Target, a bacterial putative virulence-associated protein: MTTRILDTDTLSEILKGRNAQVVARARDYGAQAGRFTITAVTVLEVVSGWQRVGRAEKVQQFLELLSNFEILPLDTQVSEVAGRIEGDLVRTGQPIGRGDVMIAGIAVFHGFPLVTGNTAHYERVQSLGYPLQLDNWKRV

Starting antibody Fv: VH: EVQLVQSGAEVKKPGESLKISCKGSGYTFTSYSMHWVRQAPGQRLEWMGSINTSNGKPAYNQKFKDRFVFSLDTSVSTAYLQISSLKAEDTAVYYCARLGPGLFLYWGQGTTVTVSS VL: DIQMTQSPSSVSASVGDRVTITCSASQGISFFLNWYQQKPGKAPKLLIYHASKLESGVPSRFSGSGSGTDFTLTISSLQPEDFATYYCQYSLRIPLTFGGGTKLEIK

Predicted starting complex, target first:
């Protein structure tokens, strides 16, 4: 069994529970892995999203859940990977969002598959020759 | 446990074709690119290229973009290397490999190919 | 394209010796370098990743160092099972190039 990193949208879908296929895949993974793995970037994005709309109680609820996750940091070595990816994307006219670049850098550094429903942005990283592995729980 | 099991040794004549298989088990096949590496007798390891197992898109080392074709059958978790118009210099061990944590390669056992007249 | 140059191409050593193998990249590759051990008739086996991180189950007599362009694999006290060929490999971005190998032989 191999660690998988959840992107922000995939985590959000799991927490909302509306997509039955995503929920089923998440339950199977969680039973085998014991915990979900996310990034510090996802923490930033979720907190920013609720803070932007003034929902302090949602921020608090999310922060209380964090002890249930493995949270991968954006440290110096990981930041170098993310920076190389971003520079190459910009140089080749294929920019993606800064948050997506940072999550891709974390996934590439660790060699863990990234679970995402938005593969188009991350496929740009693959097209540059970075060994980003992708999984999509909305598909069979 | 992750395993990559390759098809058996082949003895061929120049001009023939062959197709090596690599079956992955113990992991989600479509989550990891498959890589191919060649080692001619007494020579170094050469990265031949890779194939994205989720969409089938290959990336070839320019040295190997002719006569070498990567393909997949995801229904049986298998990657293939096809070599056409075999030459004596194609005599080598061919490995499949997938990435692991830290970007290292997990290796199949190798397939020995001998091309002789 | 990143070219990897290993030296020496071969080394003869005795059990108990300290052995150092070097690998140079044609341009800076930071820490994106792996070391593999290959025994005759076998697939390569990972020893070191990210230049210096020891893979699980690999004996502590193996160590890796370096960054940028110059990297070193060290075996602190050679054992009989360590006679093999050693390869470095650039690991960040395709093409994933290997060094020419260093064959470690019994003296």
């Amino acid at each position: 069994m191999t660690t998988r990193i959840l992107d922000t949208d995939t985590l959000s879908e799991i927490l909302k529970g509306r997509n039955a296929q995503v929920v089923a895949r998440a339950r199977d993974y969680g039973a085998q892995a014991g915990r979900f793995t996310i990034t510090a970037v996802t923490v930033l994005e979720v907190v920013s999203g609720w803070q932007r709309v003034g929902r302090a109680e949602k921020v608090q609820q999310f922060l209380e859940l964090l002890s249930n996750f493995e949270i991968l940091p954006l440290d110096t070595q990981v930041s170098e990977v993310a920076g190389r990816i971003e520079g190459d994307l910009v140089r080749t006219g294929q920019p993606i969002g800064r948050g997506d670049v940072m999550i891709a850098g974390i996934a590439v550094f660790h060699g863990f598959p990234l679970v995402t429903g938005n593969t188009a942005h991350y496929e740009r990283v693959q097209s540059l020759g970075y060994p980003l592995q992708l999984d999509n729980w909305k598909r069979v | 446990e992750v395993q990559l099991v390759q098809s058996g040794a082949e003895v061929k004549k120049p001009g023939e074709s062959l197709k090596i298989s690599c079956k992955g088990s113990g992991y989600t096949f479509t989550s990891y690119s498959m890589h191919w590496v060649r080692q001619a007798p007494g020579q170094r390891l050469e990265w031949m290229g890779s194939i994205n197992t989720s969409n089938g898109k290959p990336a070839y080392n320019q040295k190997f973009k002719d006569r070498f074709v990567f393909s997949l059958d995801t229904s049986v978790s298998t990657a293939y290397l096809q070599i056409s118009s075999l030459k004596a210099e194609d005599t080598a061990v061919y490995y499949c490999a997938r990435l692991g944590p830290g970007l290292f390669l997990y290796w199949g056992q190798g397939t020995t190919v001998t091309v002789s007249s | 394209d990143i070219q990897m140059t290993q030296s020496p191409s071969s080394v003869s050593a005795s059990v108990g010796d300290r052995v150092t193998i070097t690998c140079s990249a044609s341009q800076g590759i930071s820490f994106f370098l792996n070391w593999y051990q290959q025994k005759p008739g076998k697939a390569p086996k990972l020893l070191i990743y990210h230049a210096s991180k020891l893979e699980s189950g690999v004996p502590s007599r193996f160590s890796g160092s370096g960054s940028g362009t110059d990297f070193t694999l060290t075996i602190s006290s050679l054992q009989p099972e360590d006679f093999a060929t050693y390869y470095c490999q650039y690991s960040l971005r395709i093409p994933l190039t290997f060094g020419g190998g260093t064959k470690l032989e019994i003296k």

Residues were numbered sequentially along each chain, not by an antibody convention. The site on the target included a helical stretch from Gln77 to Arg91, the residues from Val108 to Pro113, and a segment running from Gln126 through the Gly129–Pro131 loop into the Gln133–Asp135 strand, along with Thr2 and Arg4. All structures and binding outcomes here were computed predictions, and none was measured experimentally. Each round altered the best design so far, called the reference.

Round 1 made light-chain p.Ile94Leu, which scored below the starting reference. At this CDR-L3 position, both residues lay against target Gly129 and formed a backbone-to-backbone hydrogen bond with it. The unchanged contacts did not explain the decline, and isoleucine stayed.

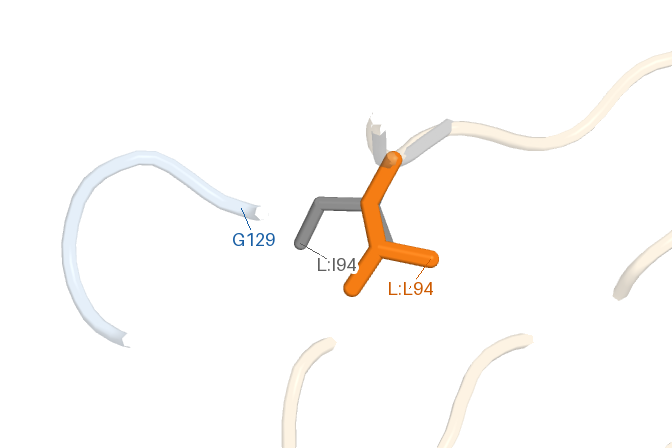
Light-chain p.Ile94Leu beside target Gly129, with the old side chain in gray, the new one in orange and the target in blue. Throughout, dashed lines are the polar contacts of just the one model drawn; the text counts only contacts that most of the models share.

In round 2, light-chain p.Phe32Arg was predicted to impair binding. The CDR-L1 phenylalanine had rested on Glu80, Val81 and Arg84 of the target helix. Arginine formed a salt bridge with Glu80, but lost Val81 and put its positive charge near Arg84. Light-chain His50 also gained a hydrogen bond to the backbone of target Phe109. Repulsion and the loss of the ring's broad surface probably outweighed both gains, and the mutation was dropped.

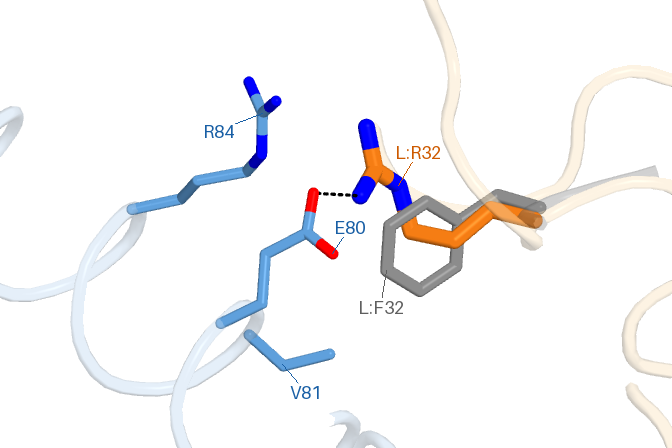
Light-chain p.Phe32Arg with target Glu80, Val81 and Arg84.

Light-chain p.Leu92Trp, in round 3, scored far below the reference. Leucine in CDR-L3 had sat against target Tyr130, whereas the tryptophan variant could not be placed reliably on the target. The large indole may not have fitted, though there were no dependable contacts to confirm this. Leucine was retained.

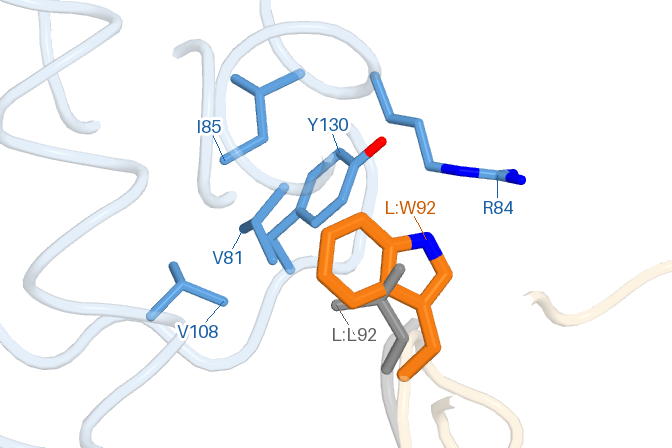
Light-chain p.Leu92Trp with target Val81, Arg84, Ile85, Val108 and Tyr130.

Round 4 introduced heavy-chain p.Ser31Ile, which was predicted to improve binding. The small CDR-H1 serine had only grazed target Arg4, Pro113, Gln133, Leu134 and Asp135. Isoleucine settled against Pro113 and the Gln133–Asp135 strand, suggesting that its branched hydrocarbon covered surface that serine could scarcely reach. The gain came despite the loss of a hydrogen bond from the heavy-chain Ser33 backbone to target Gln133. This design became the reference.

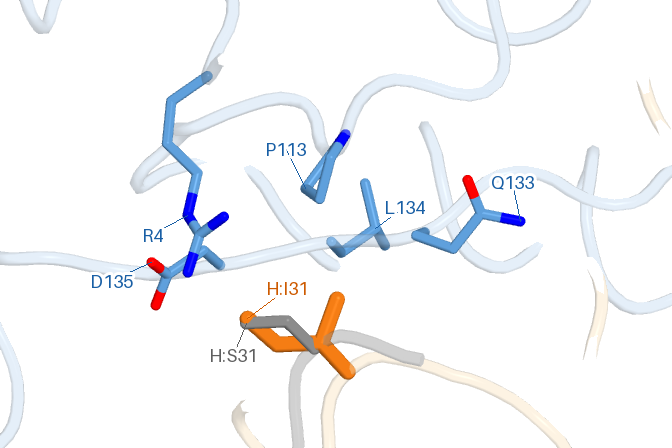
Heavy-chain p.Ser31Ile with target Arg4, Pro113, Gln133, Leu134 and Asp135.

In round 5, light-chain p.Phe31Leu scored about level with the reference. Phenylalanine in CDR-L1 had touched target Gln77 and Phe109, while leucine reached only Gln77. Light-chain His50 gained a hydrogen bond to the Phe109 backbone, but heavy-chain Ile31, heavy-chain Leu103 and light-chain Phe32 lost contact with target Gln133, Pro131 and Arg84, respectively. These shifts apparently balanced out or mattered little, and the mutation was not adopted.

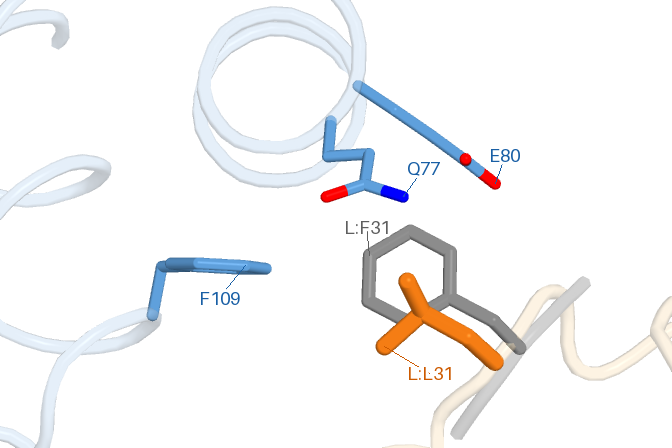
Light-chain p.Phe31Leu with target Gln77, Glu80 and Phe109.

Round 6, light-chain p.Gly28Ala, left predicted binding essentially unchanged. Both glycine and alanine merely brushed target Arg84 from CDR-L1, so the added methyl group seemed to have little to engage. The reference stood.

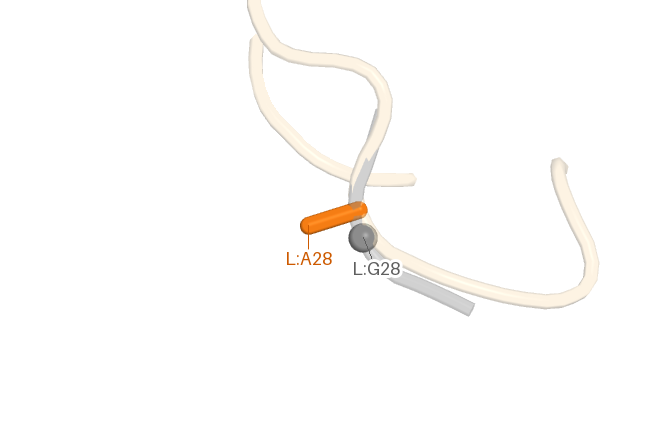
Light-chain p.Gly28Ala, with no target residue near enough to draw.

Heavy-chain p.Gly100Thr was expected to reduce affinity in round 7. Neither residue at this CDR-H3 position made more than glancing contact with target Gly111. Elsewhere, the heavy-chain Ser33 backbone and light-chain His50 gained hydrogen bonds to target Gln133 and the Phe109 backbone, while heavy-chain Ile31 slipped off target Gln133 and light-chain Phe32 off target Arg84. A branched residue in place of flexible glycine may have reshaped the loop, but the local contacts gave no clear cause. Glycine stayed.

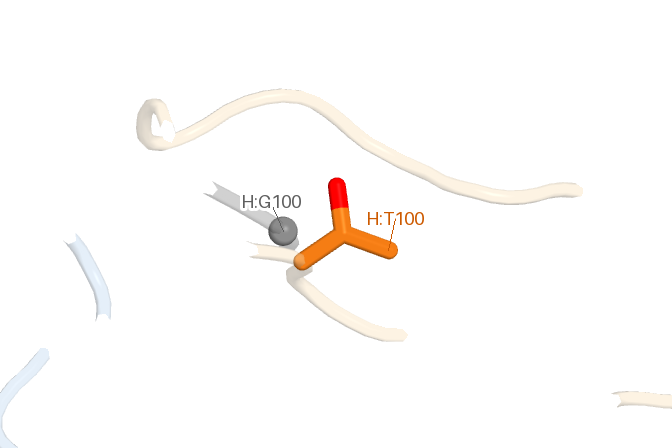
Heavy-chain p.Gly100Thr, with no target residue within drawing range.

Round 8 tested light-chain p.Phe31Tyr, with no appreciable change in expected affinity. Tyrosine preserved the ring's contacts with target Gln77 and Phe109 and added a hydrogen bond to the Gln77 backbone. That bond may only have repaid the cost of taking the hydroxyl out of water. The mutation was not carried forward.

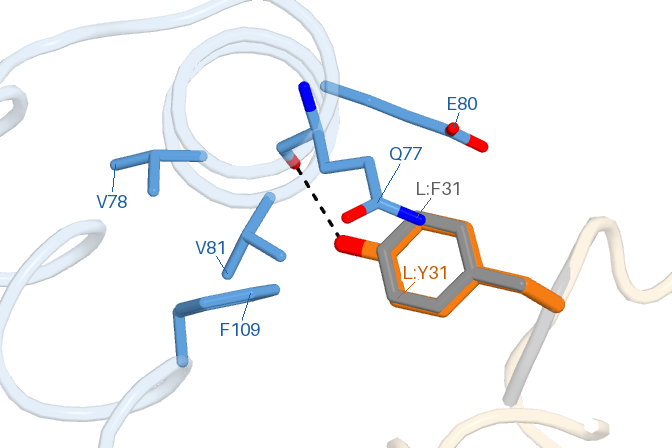
Light-chain p.Phe31Tyr with target Gln77, Val78, Glu80, Val81 and Phe109.

In round 9, heavy-chain p.Leu103Pro scored above the reference. The CDR-H3 leucine had leaned on target Val108 and Pro131, whereas proline made no persistent contact with the target, so direct contacts did not account for the gain. Proline restricts the backbone and might have held the loop in a favorable shape. The new reference carried both heavy-chain Ile31 and Pro103.

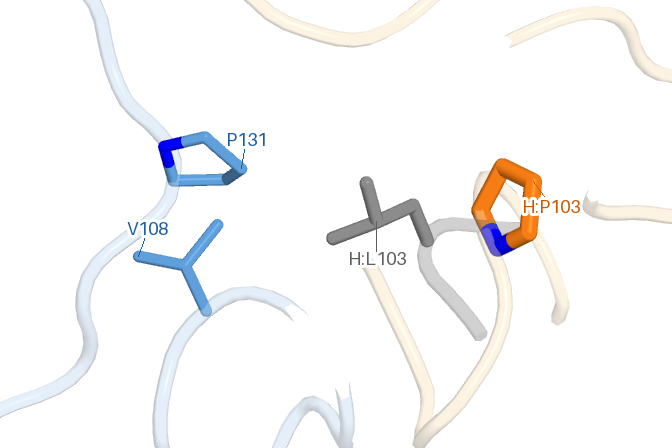
Heavy-chain p.Leu103Pro with target Val108 and Pro131.

Round 10 made heavy-chain p.Ile31Gln, which was predicted to impair binding severely. Glutamine hydrogen-bonded to target Arg4 and Asp135 and still lay against Asp135, but gave up isoleucine's contacts with Pro113, Gln133 and Leu134. Together with the serine comparison, this suggested that nonpolar coverage of the patch was worth more than polar bonds to its charged residues. Isoleucine was kept.

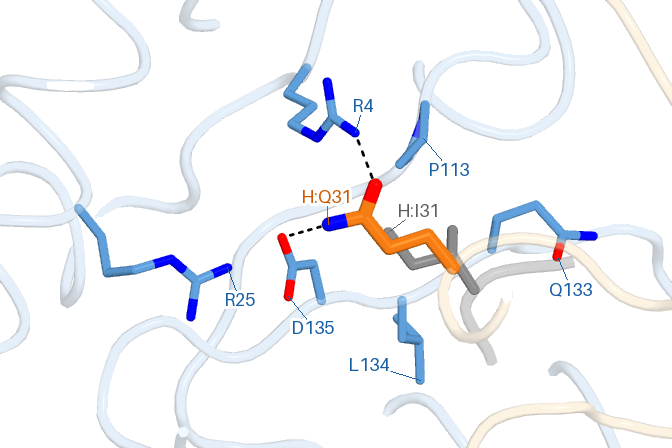
Heavy-chain p.Ile31Gln with target Arg4, Arg25, Pro113, Gln133, Leu134 and Asp135.

Heavy-chain p.Pro101Leu scored about the same as the reference in round 11. Proline in CDR-H3 had met target Phe112, and leucine met Val108 instead. Heavy-chain Phe104 took over the Phe112 contact, light-chain His50 bonded to the target Phe109 backbone, and heavy-chain Leu99 lost target Pro131. The interface appeared to have traded one set of contacts for a comparable one, and proline remained.

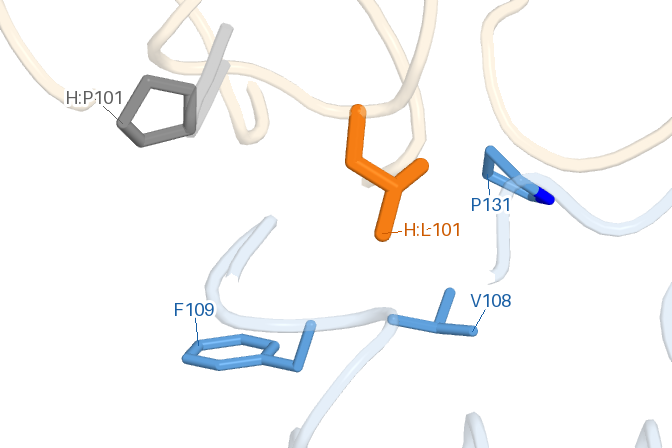
Heavy-chain p.Pro101Leu with target Val108, Phe109 and Pro131, the old binder overlaid on the new pose.

In round 12, heavy-chain p.Tyr32Trp was expected to leave affinity much as it was. Like the CDR-H1 tyrosine, tryptophan covered target Pro113 and Gln133. It also reached Thr2, while neighboring heavy-chain Ile31 lost its Gln133 contact, possibly offsetting that addition. The reference was unchanged.

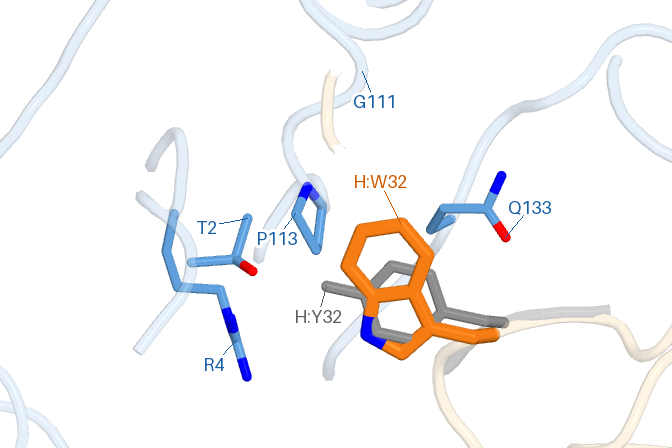
Heavy-chain p.Tyr32Trp with target Thr2, Arg4, Gly111, Pro113 and Gln133.

Round 13, heavy-chain p.Tyr32Ser, scored below the reference. Serine still touched target Gln133 but no longer reached Pro113. Heavy-chain Ile31 gained a backbone-to-backbone hydrogen bond with target Leu134 and lost contact with Gln133. Since tyrosine and tryptophan had fared alike, the position probably benefited from a ring large enough to span both Pro113 and Gln133. Tyrosine stayed.

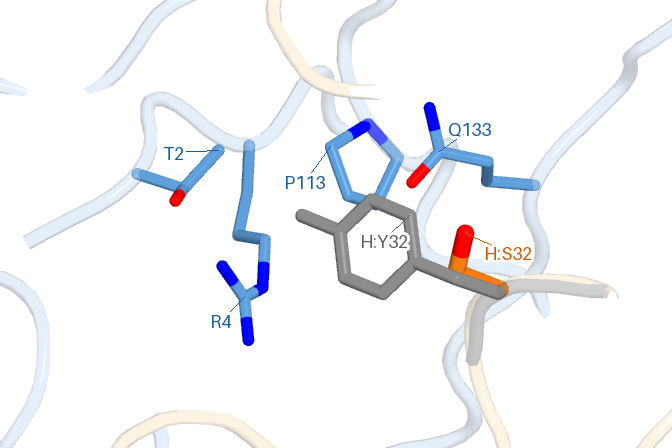
Heavy-chain p.Tyr32Ser with target Thr2, Arg4, Pro113 and Gln133.

Light-chain p.Ile94Leu recurred in round 14 and scored about level with the reference. Both residues again kept the backbone hydrogen bond and close contact with target Gly129. The penalty in round 1 may have depended on the earlier heavy chain or reflected variation between predictions, and the contacts could not distinguish the two. The mutation was not kept.

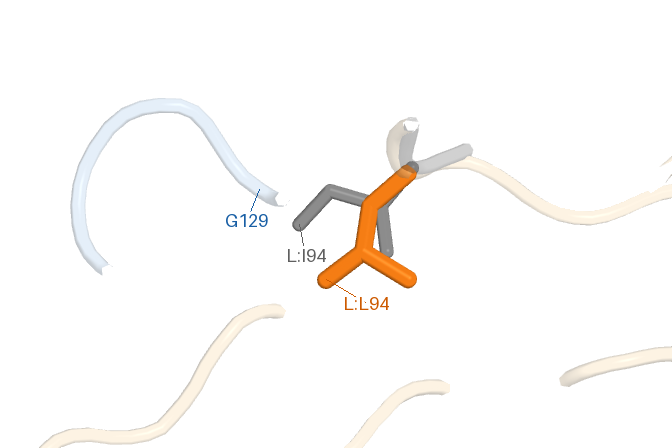
Light-chain p.Ile94Leu next to target Gly129.

In round 15, light-chain p.Arg93Glu was expected to reduce affinity sharply. The CDR-L3 arginine had formed a salt bridge with target Asp88, hydrogen-bonded to the Leu128 backbone and stretched along Leu128, Gly129 and Tyr130, despite the nearby positive charge of target Arg91. The glutamate variant yielded no trustworthy bound structure. Charge reversal plausibly turned attraction to Asp88 into repulsion and removed the side-chain hydrogen bond donor. Arginine was retained.

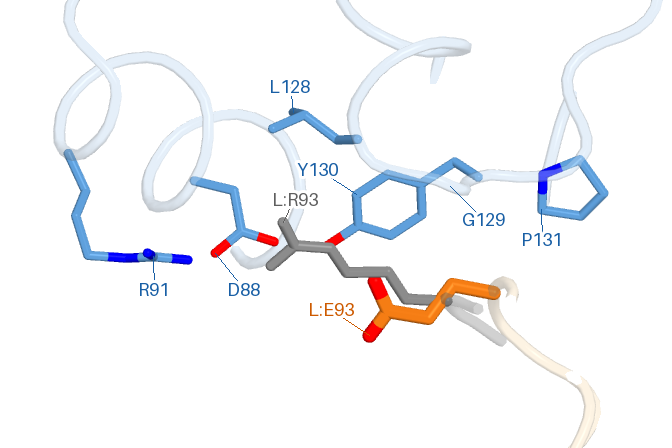
Light-chain p.Arg93Glu with target Asp88, Arg91, Leu128, Gly129, Tyr130 and Pro131.

Round 16 introduced light-chain p.Ile94Met, which made little difference to predicted binding. Methionine sat against target Gly129 and kept the backbone hydrogen bond, as isoleucine had, although heavy-chain Ile31 lost contact with target Gln133. A bond made through the backbone can survive side-chain changes, which may explain the tolerance. The mutation was not adopted.

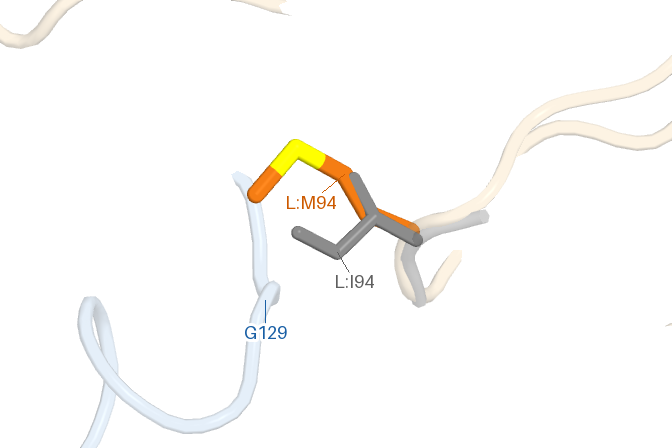
Light-chain p.Ile94Met beside target Gly129.

The best design overall carried heavy-chain p.Ser31Ile + p.Leu103Pro and an unchanged light chain. It scored far above the start, and its interface was predicted with confidence.

Final Fv: VH: EVQLVQSGAEVKKPGESLKISCKGSGYTFTIYSMHWVRQAPGQRLEWMGSINTSNGKPAYNQKFKDRFVFSLDTSVSTAYLQISSLKAEDTAVYYCARLGPGPFLYWGQGTTVTVSS VL: DIQMTQSPSSVSASVGDRVTITCSASQGISFFLNWYQQKPGKAPKLLIYHASKLESGVPSRFSGSGSGTDFTLTISSLQPEDFATYYCQYSLRIPLTFGGGTKLEIK

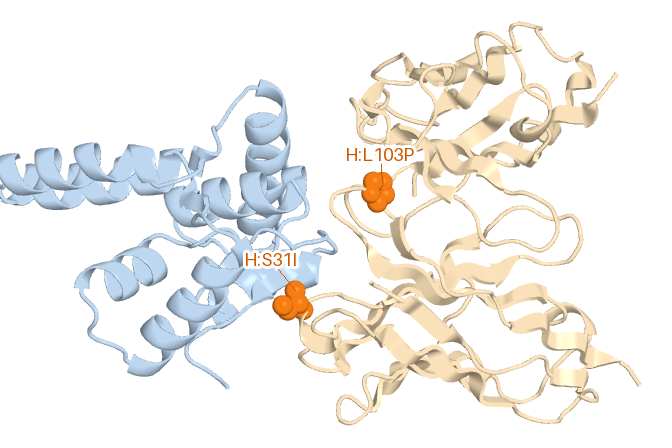
The final complex, with the target in pale blue, the binder in pale orange and the side chains of heavy-chain p.Ser31Ile + p.Leu103Pro as orange spheres.

On the heavy chain, the predictions favored nonpolar isoleucine at position 31, against target Pro113 and the Gln133–Asp135 strand, with an aromatic residue beside it at 32. In CDR-H3 they preferred glycine at 100 and proline at 103, perhaps for loop shape, while 101 accepted proline or leucine. Heavy-chain Asn52 and Leu99 contacted target Gln126 and Pro131, respectively, but were never varied.

On the light chain, they favored phenylalanine at 32 against the target helix, leucine at 92 against target Tyr130, and arginine at 93 linking target Asp88 with the Leu128 backbone. Light-chain positions 28 and 31 tolerated the replacements tried, and nothing tested at 94 surpassed isoleucine.

The changes to avoid, by these predictions, were polar residues at heavy-chain 31, a small one at heavy-chain 32, positive charge at light-chain 32, tryptophan's bulk at light-chain 92 and negative charge at light-chain 93. New hydrogen bonds or salt bridges did not improve predicted binding when they came at the expense of close nonpolar contact.